The target is a bacterial isochorismatase.

Target sequence: MSTPANFNGQRPVINPDDAVMLLIDHQSGLFQTVGDMPMTELRARAAVLAKMATLAKMPVITTASVPQGPNGPLIPEIHQNAPHAKYVARKGEINAWDNPEFVEAVKATGKKAIN

Starting minibinder sequence: MEMTTERRGQYLLDRIIIRDSKGRIIVFLIVYDTRKLPIIGAIKRIVESDSLIDALADSYFNEVIANN

Modelled complex:
């Protein structure tokens, strides 16, 4: 769950040394359906998150929804900026959390927080 | 986690600020050139107070664009 943990008062607290970065379904075909943000900005934000995870030495897990179809593959900026990222291919599950390989990859990081 | 983007001419300066349970303020500064969309600089720093973040960001930004 990608929420601030132990939020107390006005400052959310996250331990980046104990977090994993999940970049789920960052695909150009899906980005085209986002009406309130340009494609170039969506790609830049994803690249920034991947780079931040690299700077933090944070594990990164990526996955994609039906990448052979109109959604297209995961955008290349993610692995370019996080070369250590682990890609998990799903078996058609719409919700990534229904894929047991994705769940196991997240658990294997040993991290308690999801970023 | 707090994320902001500031446009400075043809460049963008992204700040990502994380406050951990040990009271550390961890600042990520990421600069990219809007003409190319590659990241041209990225750095992680730990600061002792919020008041240091703006000076750090300005110093790093100026260093990165001077070398670009």
């Amino acid at each position: 769950m990608s929420t601030p943990a132990n939020f107390n008062g006005q400052r959310p607290v996250i331990n980046p040394d104990d977090a994993v970065m999940l970049l789920i379904d960052h695909q150009s075909g899906l980005f085209q359906t986002v009406g309130d943000m340009p494609m170039t900005e969506l790609r830049a934000r994803a690249a920034v998150l991947a780079k931040m995870a690299t700077l933090a030495k944070m594990p990164v897990i990526t996955t994609a929804s039906v990448p052979q179809g109109p959604n297209g593959p995961l955008i290349p900026e993610i692995h370019q900026n996080a070369p250590h990222a682990k890609y998990v291919a799903r078996k058609g599950e719409i919700n990534a959390w229904d894929n047991p390989e994705f769940v196991e990859a997240v658990k294997a990081t040993g991290k308690k927080a999801i970023n | 986690m707090e994320m902001t983007t500031e446009r400075r001419g043809q460049y963008l300066l992204d700040r990502i600020i994380i406050r951990d349970s040990k009271g550390r303020i961890i600042v990520f500064l990421i600069v990219y050139d809007t003409r190319k969309l590659p990241i041209i600089g990225a750095i992680k720093r730990i600061v002792e107070s919020d008041s240091l973040i703006d000076a750090l960001a300005d110093s790093y930004f100026n260093e990165v664009i001077a070398n670009n």

Every structure and binding outcome described here is a computational prediction, not a measurement.

In the first trial, predicted binding strength for the F28T/A42K/K44L variant is far lower than for the parent sequence, the best design so far. In the parent, binder Phe28 lies against target Met52, Leu55 and Ala56, while binder Ala42 and Lys44 meet target Lys51 and Leu55, respectively. The variant cannot be placed reliably on the target. Threonine may be too small and polar for this hydrophobic patch, but the changes cannot be judged separately.

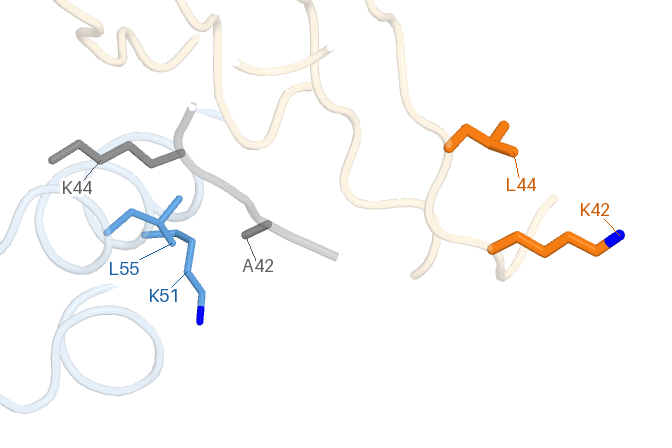
K44L and A42K are overlaid on the parent's pose near target Lys51 and Leu55, with old side chains gray, new ones orange and target residues blue. Dashes in these pictures mark polar contacts in a single prediction; a bond that most other predictions lack is treated as absent in the text.

Swapped into the parent sequence, D14N, R19Y and S59K boost predicted binding. Binder Arg19 sits beside target Arg11, bringing like charges together. Tyrosine keeps the packing against Arg11 and the backbone hydrogen bond to target Ile14, plausibly without the repulsion. Binder Asn14 touches target Val48 as aspartate did, position 59 has no stable contact, and binder Met3 now reaches Val48 too. All three changes are carried forward.

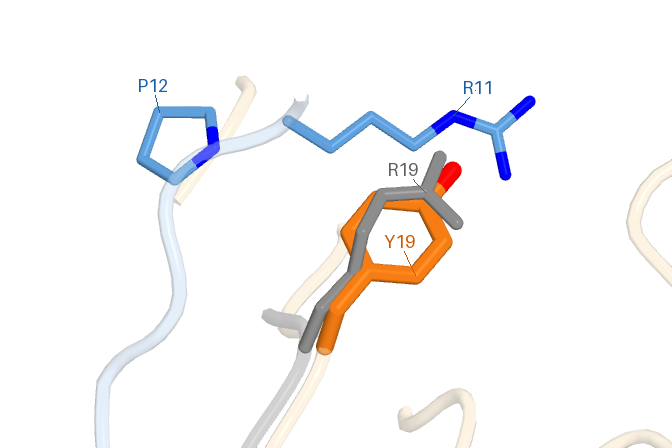
R19Y is shown with target Arg11 and Pro12.

The I18L/F61Y variant's predicted affinity, compared with that of the parent sequence, is higher. Binder Leu18 rests on target Ile14 and Pro16 just as isoleucine did, position 61 has no lasting contact, and binder Arg24 loses its salt bridge to target Asp17. Leucine may fit this nonpolar loop surface better, though the contacts do not explain the gain. Both changes are kept.

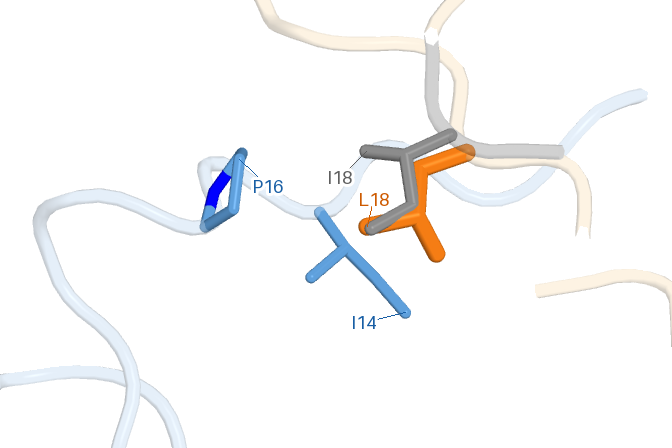
I18L is shown with target Ile14 and Pro16.

Y19L and K44M, within the binding region, strongly disfavor predicted binding. The parent sequence sets Tyr19 against target Arg11 and Lys44 against target Leu55, whereas the variant yields no dependable complex. Losing an aromatic ring beside arginine is a possible cause, but methionine may contribute.

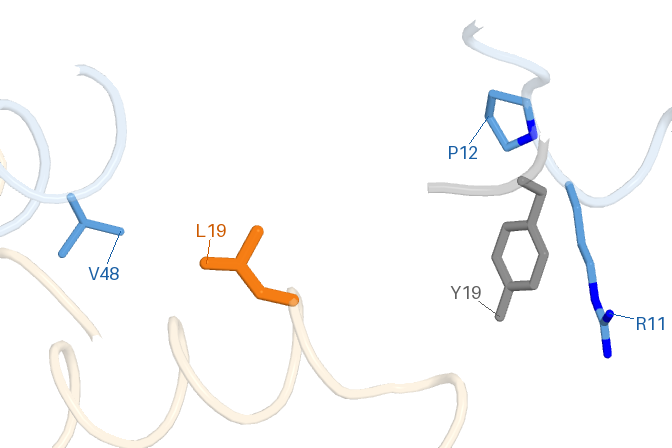
Y19L is overlaid on the parent's pose near target Arg11, Pro12 and Val48.

The outcome of M1F, I26F and Y32G is a large loss of predicted binding. In the parent sequence, Met1 only grazes the target, Ile26 lies on target Pro16, and Tyr32 covers target Ala44. No reliable bound structure emerges. The new rings might crowd the interface, or glycine might weaken its strand, where it is generally unfavorable.

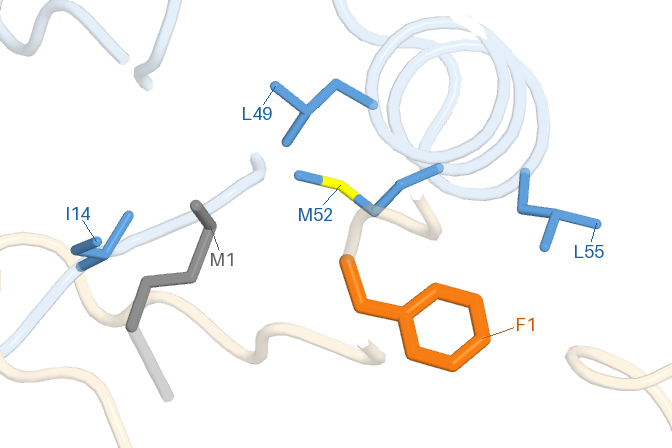
M1F is overlaid on the parent's pose near target Ile14, Leu49, Met52 and Leu55.

Computed binding strength for the M3R/Y19W variant is far lower than for the parent sequence. Binder Met3 normally touches target Arg45 and Val48, so arginine there could introduce charge repulsion. Tryptophan may also be too bulky for the place that binder Tyr19 occupies beside target Arg11. The variant's position on the target is uncertain, leaving both explanations tentative.

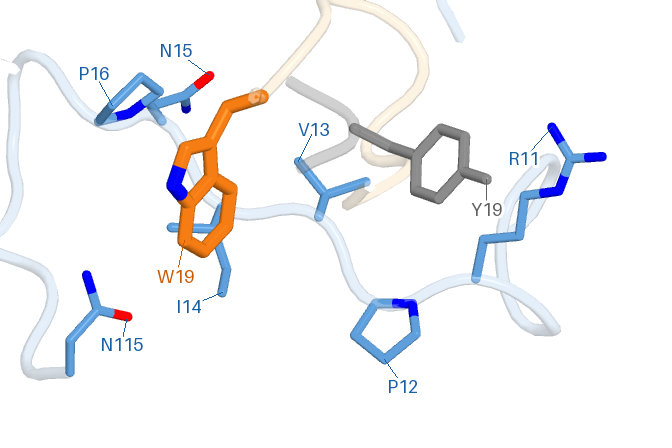
Y19W is overlaid on the parent's pose near target Arg11 through Pro16.

Introduced into the parent sequence, F28H and K44L severely impair predicted binding. Histidine puts a smaller, polar ring where binder Phe28 covers target Met52, Leu55 and Ala56, and leucine replaces the lysine beside Leu55. No trustworthy binding mode results. This suggests a need for hydrophobic bulk at position 28, although K44L is also present in the first trial and could contribute to both losses.

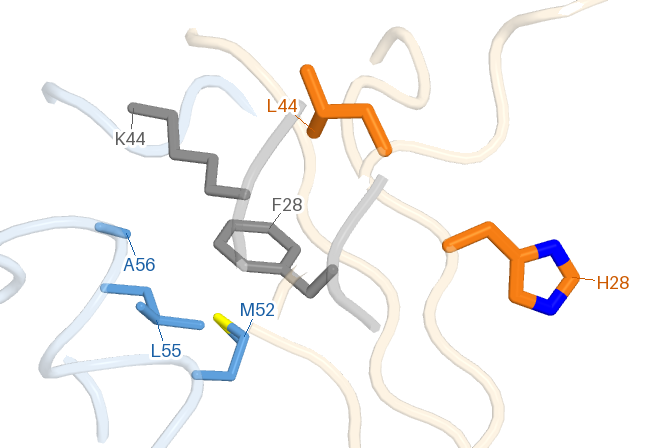
F28H and K44L are overlaid on the parent's pose near target Met52, Leu55 and Ala56.

The L18M/F28M variant's modelled affinity is lower than that of the parent sequence. Binder Met28 keeps the partners of phenylalanine, while Met18 holds target Pro16 but exchanges target Ile14 for Met52. The backbone hydrogen bond from binder Tyr19 to Ile14 disappears, as does some packing by binder Met3 and Asp20. New contacts from binder Met1 and Lys44 apparently do not compensate. Flexible methionines may preserve hydrophobicity while seating the strands less precisely.

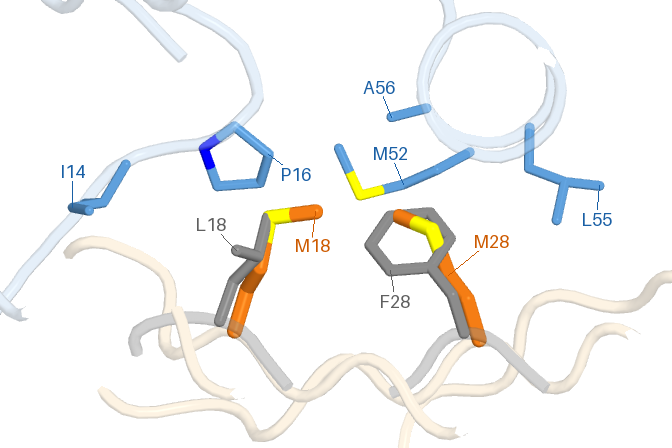
F28M and L18M are shown with target Ile14, Pro16, Met52, Leu55 and Ala56.

F28V, I30M and Y32D, along the binder's third strand, strongly disfavor predicted binding. In the parent sequence these positions cover a largely nonpolar helical surface of the target, from Ala44 to Ala56. The variant has no dependable placement. Valine offers less surface than phenylalanine, and aspartate brings a charge toward target Ala44, so either could be costly.

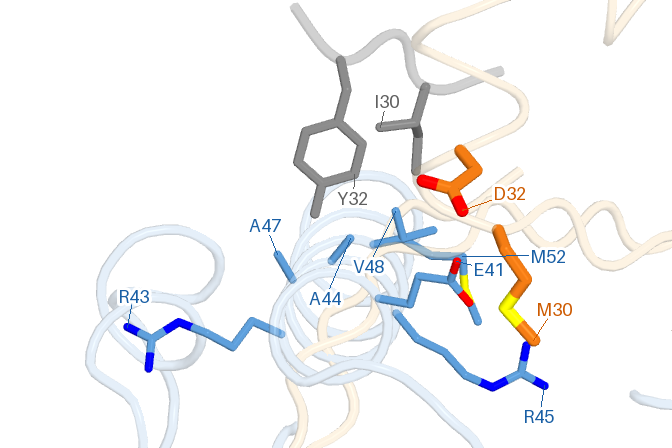
I30M and Y32D are overlaid on the parent's pose near target Glu41, Ala44, Val48 and Met52.

The outcome of P38E, K44Q and E48P is a gain in predicted binding. Binder Gln44 leans on target Leu55 as lysine did, and positions 38 and 48 have no persistent target contact before or after. The contacts leave the gain unexplained, though removing a proline from a strand and adding one to a loop could suit the binder's own fold. All three changes enter the parent sequence.

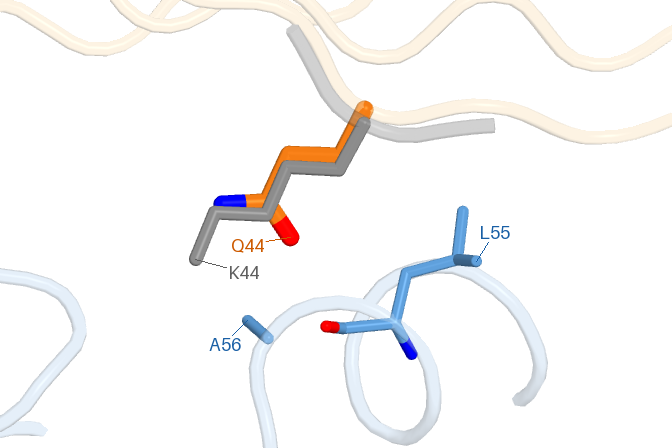
K44Q is shown with target Leu55 and Ala56.

Predicted binding strength for the Y32F/I39Q variant is far lower than for the parent sequence. Binder Ile39 fits against target Ala47, Val48 and Lys51, but glutamine retains only Lys51. Binder Phe32 loses tyrosine's contact with target Ala44. Although binder Ile16 gains target Val48, binder Ile30 withdraws from target Lys51, Met52 and Leu55. Poorer nonpolar coverage of the helix probably underlies the loss, with neither change isolated.

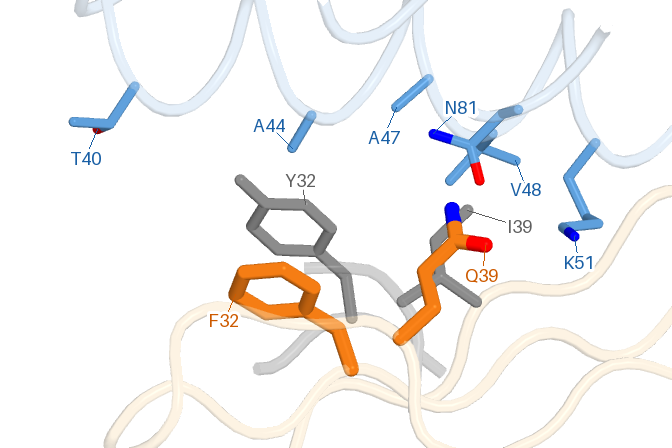
I39Q and Y32F are shown with target Ala44, Ala47, Val48 and Lys51.

Swapped into the parent sequence, N14S, I30M and L37W leave predicted binding about the same. Binder Ser14 still meets target Val48, and Met30 keeps isoleucine's partners except target Leu55. Binder Trp37 reaches target Met39, Thr40 and Arg43, where leucine had no stable contact, and binder Met3, Leu12 and Ile16 also gain packing. A broader interface thus need not improve the prediction, although opposing effects may cancel here. The changes are not kept.

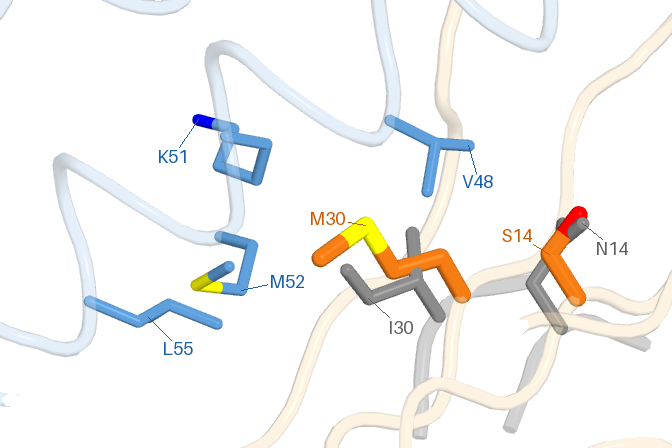
I30M and N14S are shown with target Val48, Lys51, Met52 and Leu55.

The Y19L/S21T variant's computed affinity, compared with that of the parent sequence, is lower. Binder Leu19 preserves the backbone bond to target Ile14 but packs against Val13 instead of Arg11. Threonine forfeits the hydrogen bonds of binder Ser21 to target Asn15, and binder Asp20 also loses touch with that asparagine. Threonine's extra methyl group may disturb the loop's fit, and the missing tyrosine ring may matter as well.

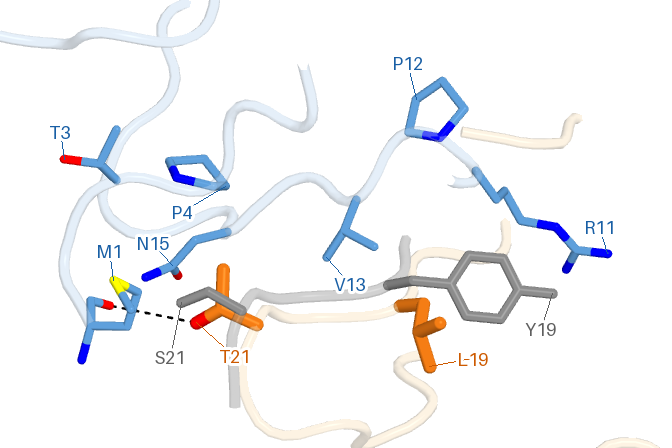
Y19L and S21T are shown with target Arg11, Val13 and Asn15.

Y19E, Q44M and D50E, within the binding region, strongly disfavor predicted binding. Glutamate at binder position 19 might be expected to pair with target Arg11, but it lies against Val13, keeping the backbone bond to Ile14. Binder Glu50 maintains aspartate's salt bridge to Arg11, and Met44 touches target Ala56 as well as Leu55. Meanwhile, target Asn15 loses its packing with binder Asp20 and its bond to the Ser21 backbone. As with Y19L, a looser hold on the target loop is a plausible cause.

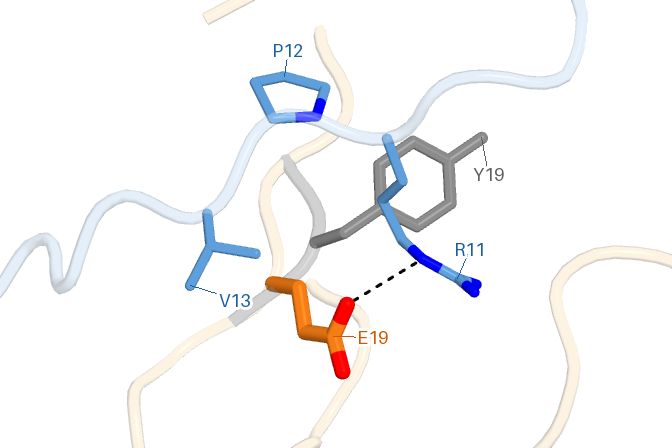
Y19E is shown with target Arg11, Pro12 and Val13.

The outcome of I16E, D20R and S21D is a large loss of predicted binding. Binder Glu16 still touches target Met52, but presumably pays for placing a charge against a nonpolar side chain. Binder Arg20 contacts target Pro16 rather than Asn15, and Asp21 merely brushes target Val13, without serine's hydrogen bonds to Asn15. Any of these could contribute.

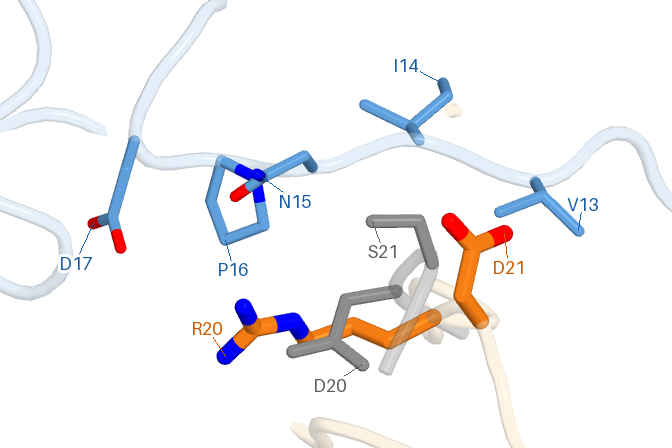
D20R and S21D are shown with target Val13, Asn15 and Pro16.

Modelled binding strength for the D20W/I39S variant is far lower than for the parent sequence. Binder Trp20 touches target Pro16 as well as Asn15, but Ser39 only skims target Lys51 and Asn81, abandoning isoleucine's contacts with Ala47 and Val48. The binder shifts, separating its Leu18 from target Ile14 and breaking the Ser21 bonds to target Asn15. Together with the I39Q trial, this suggests that position 39 needs a substantial nonpolar side chain.

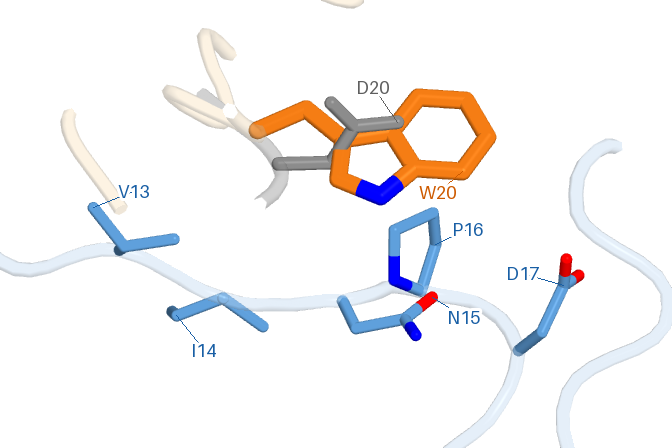
D20W is shown with target Val13 through Asp17.

Placed in the parent sequence, R7N, F28L and I30P severely impair predicted binding. Asparagine removes the charge with which binder Arg7 pairs with target Glu41, and leucine is smaller than binder Phe28. Proline, lacking a backbone amide hydrogen, may disrupt the strand where binder Ile30 meets target Val48, Lys51, Met52 and Leu55. With no reliable model of the complex, the cause remains open.

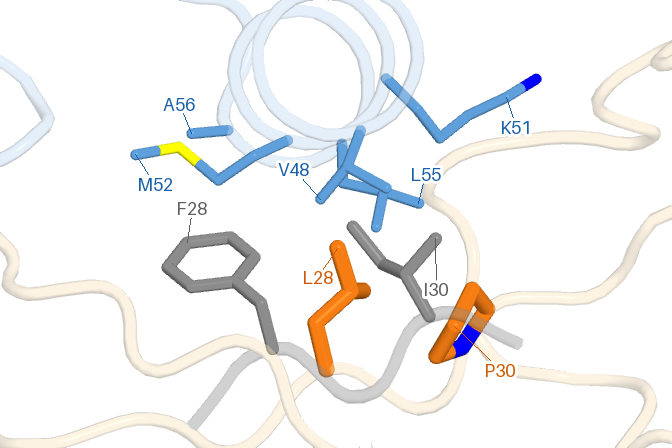
I30P and F28L are overlaid on the parent's pose near target Val48, Lys51, Met52, Leu55 and Ala56.

The best design overall carries D14N, I18L, R19Y, P38E, K44Q, E48P, S59K and F61Y. It is predicted to bind far better than the starting sequence, and its interface is modelled with confidence.

Final sequence: MEMTTERRGQYLLNRIILYDSKGRIIVFLIVYDTRKLEIIGAIQRIVPSDSLIDALADKYYNEVIANN

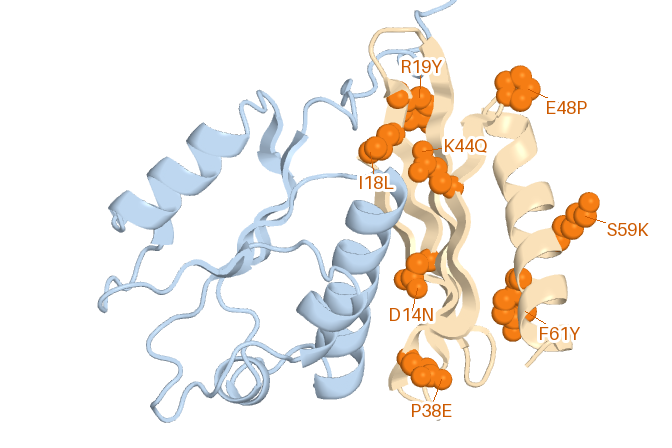
The final complex is shown with the target pale blue, the binder pale orange and side chains that differ from the start as orange spheres.

The predictions favor a binder whose strands cover the target's Ala44 to Ala56 helical surface with hydrophobic side chains. Because every trial combines changes, the preference at each position is an inference. Binder Phe28 supplies a large nonpolar ring, while Ile16, Ile30, Ile39 and Met3 supply aliphatic packing and Tyr32 covers target Ala44. Methionine appears tolerable at position 30, and glutamine suits position 44.

At the target's Arg11 to Pro16 loop, the predictions favor shape and hydrogen bonding. Binder Leu18 and Ile26 offer nonpolar surfaces to target Pro16, and the small hydroxyl-bearing Ser21 bonds to target Asn15, with binder Asp20 alongside. Binder Tyr19 sets a neutral ring against target Arg11 while its backbone pairs with Ile14. Binder Arg7 and Asp50 complement the charges of target Glu41 and Arg11.

The predictions disfavor designs with smaller or polar residues at binder positions 28 and 39, a charge at 3, 16 or 32, glycine or proline in the third strand, or replacements for Tyr19 and Ser21.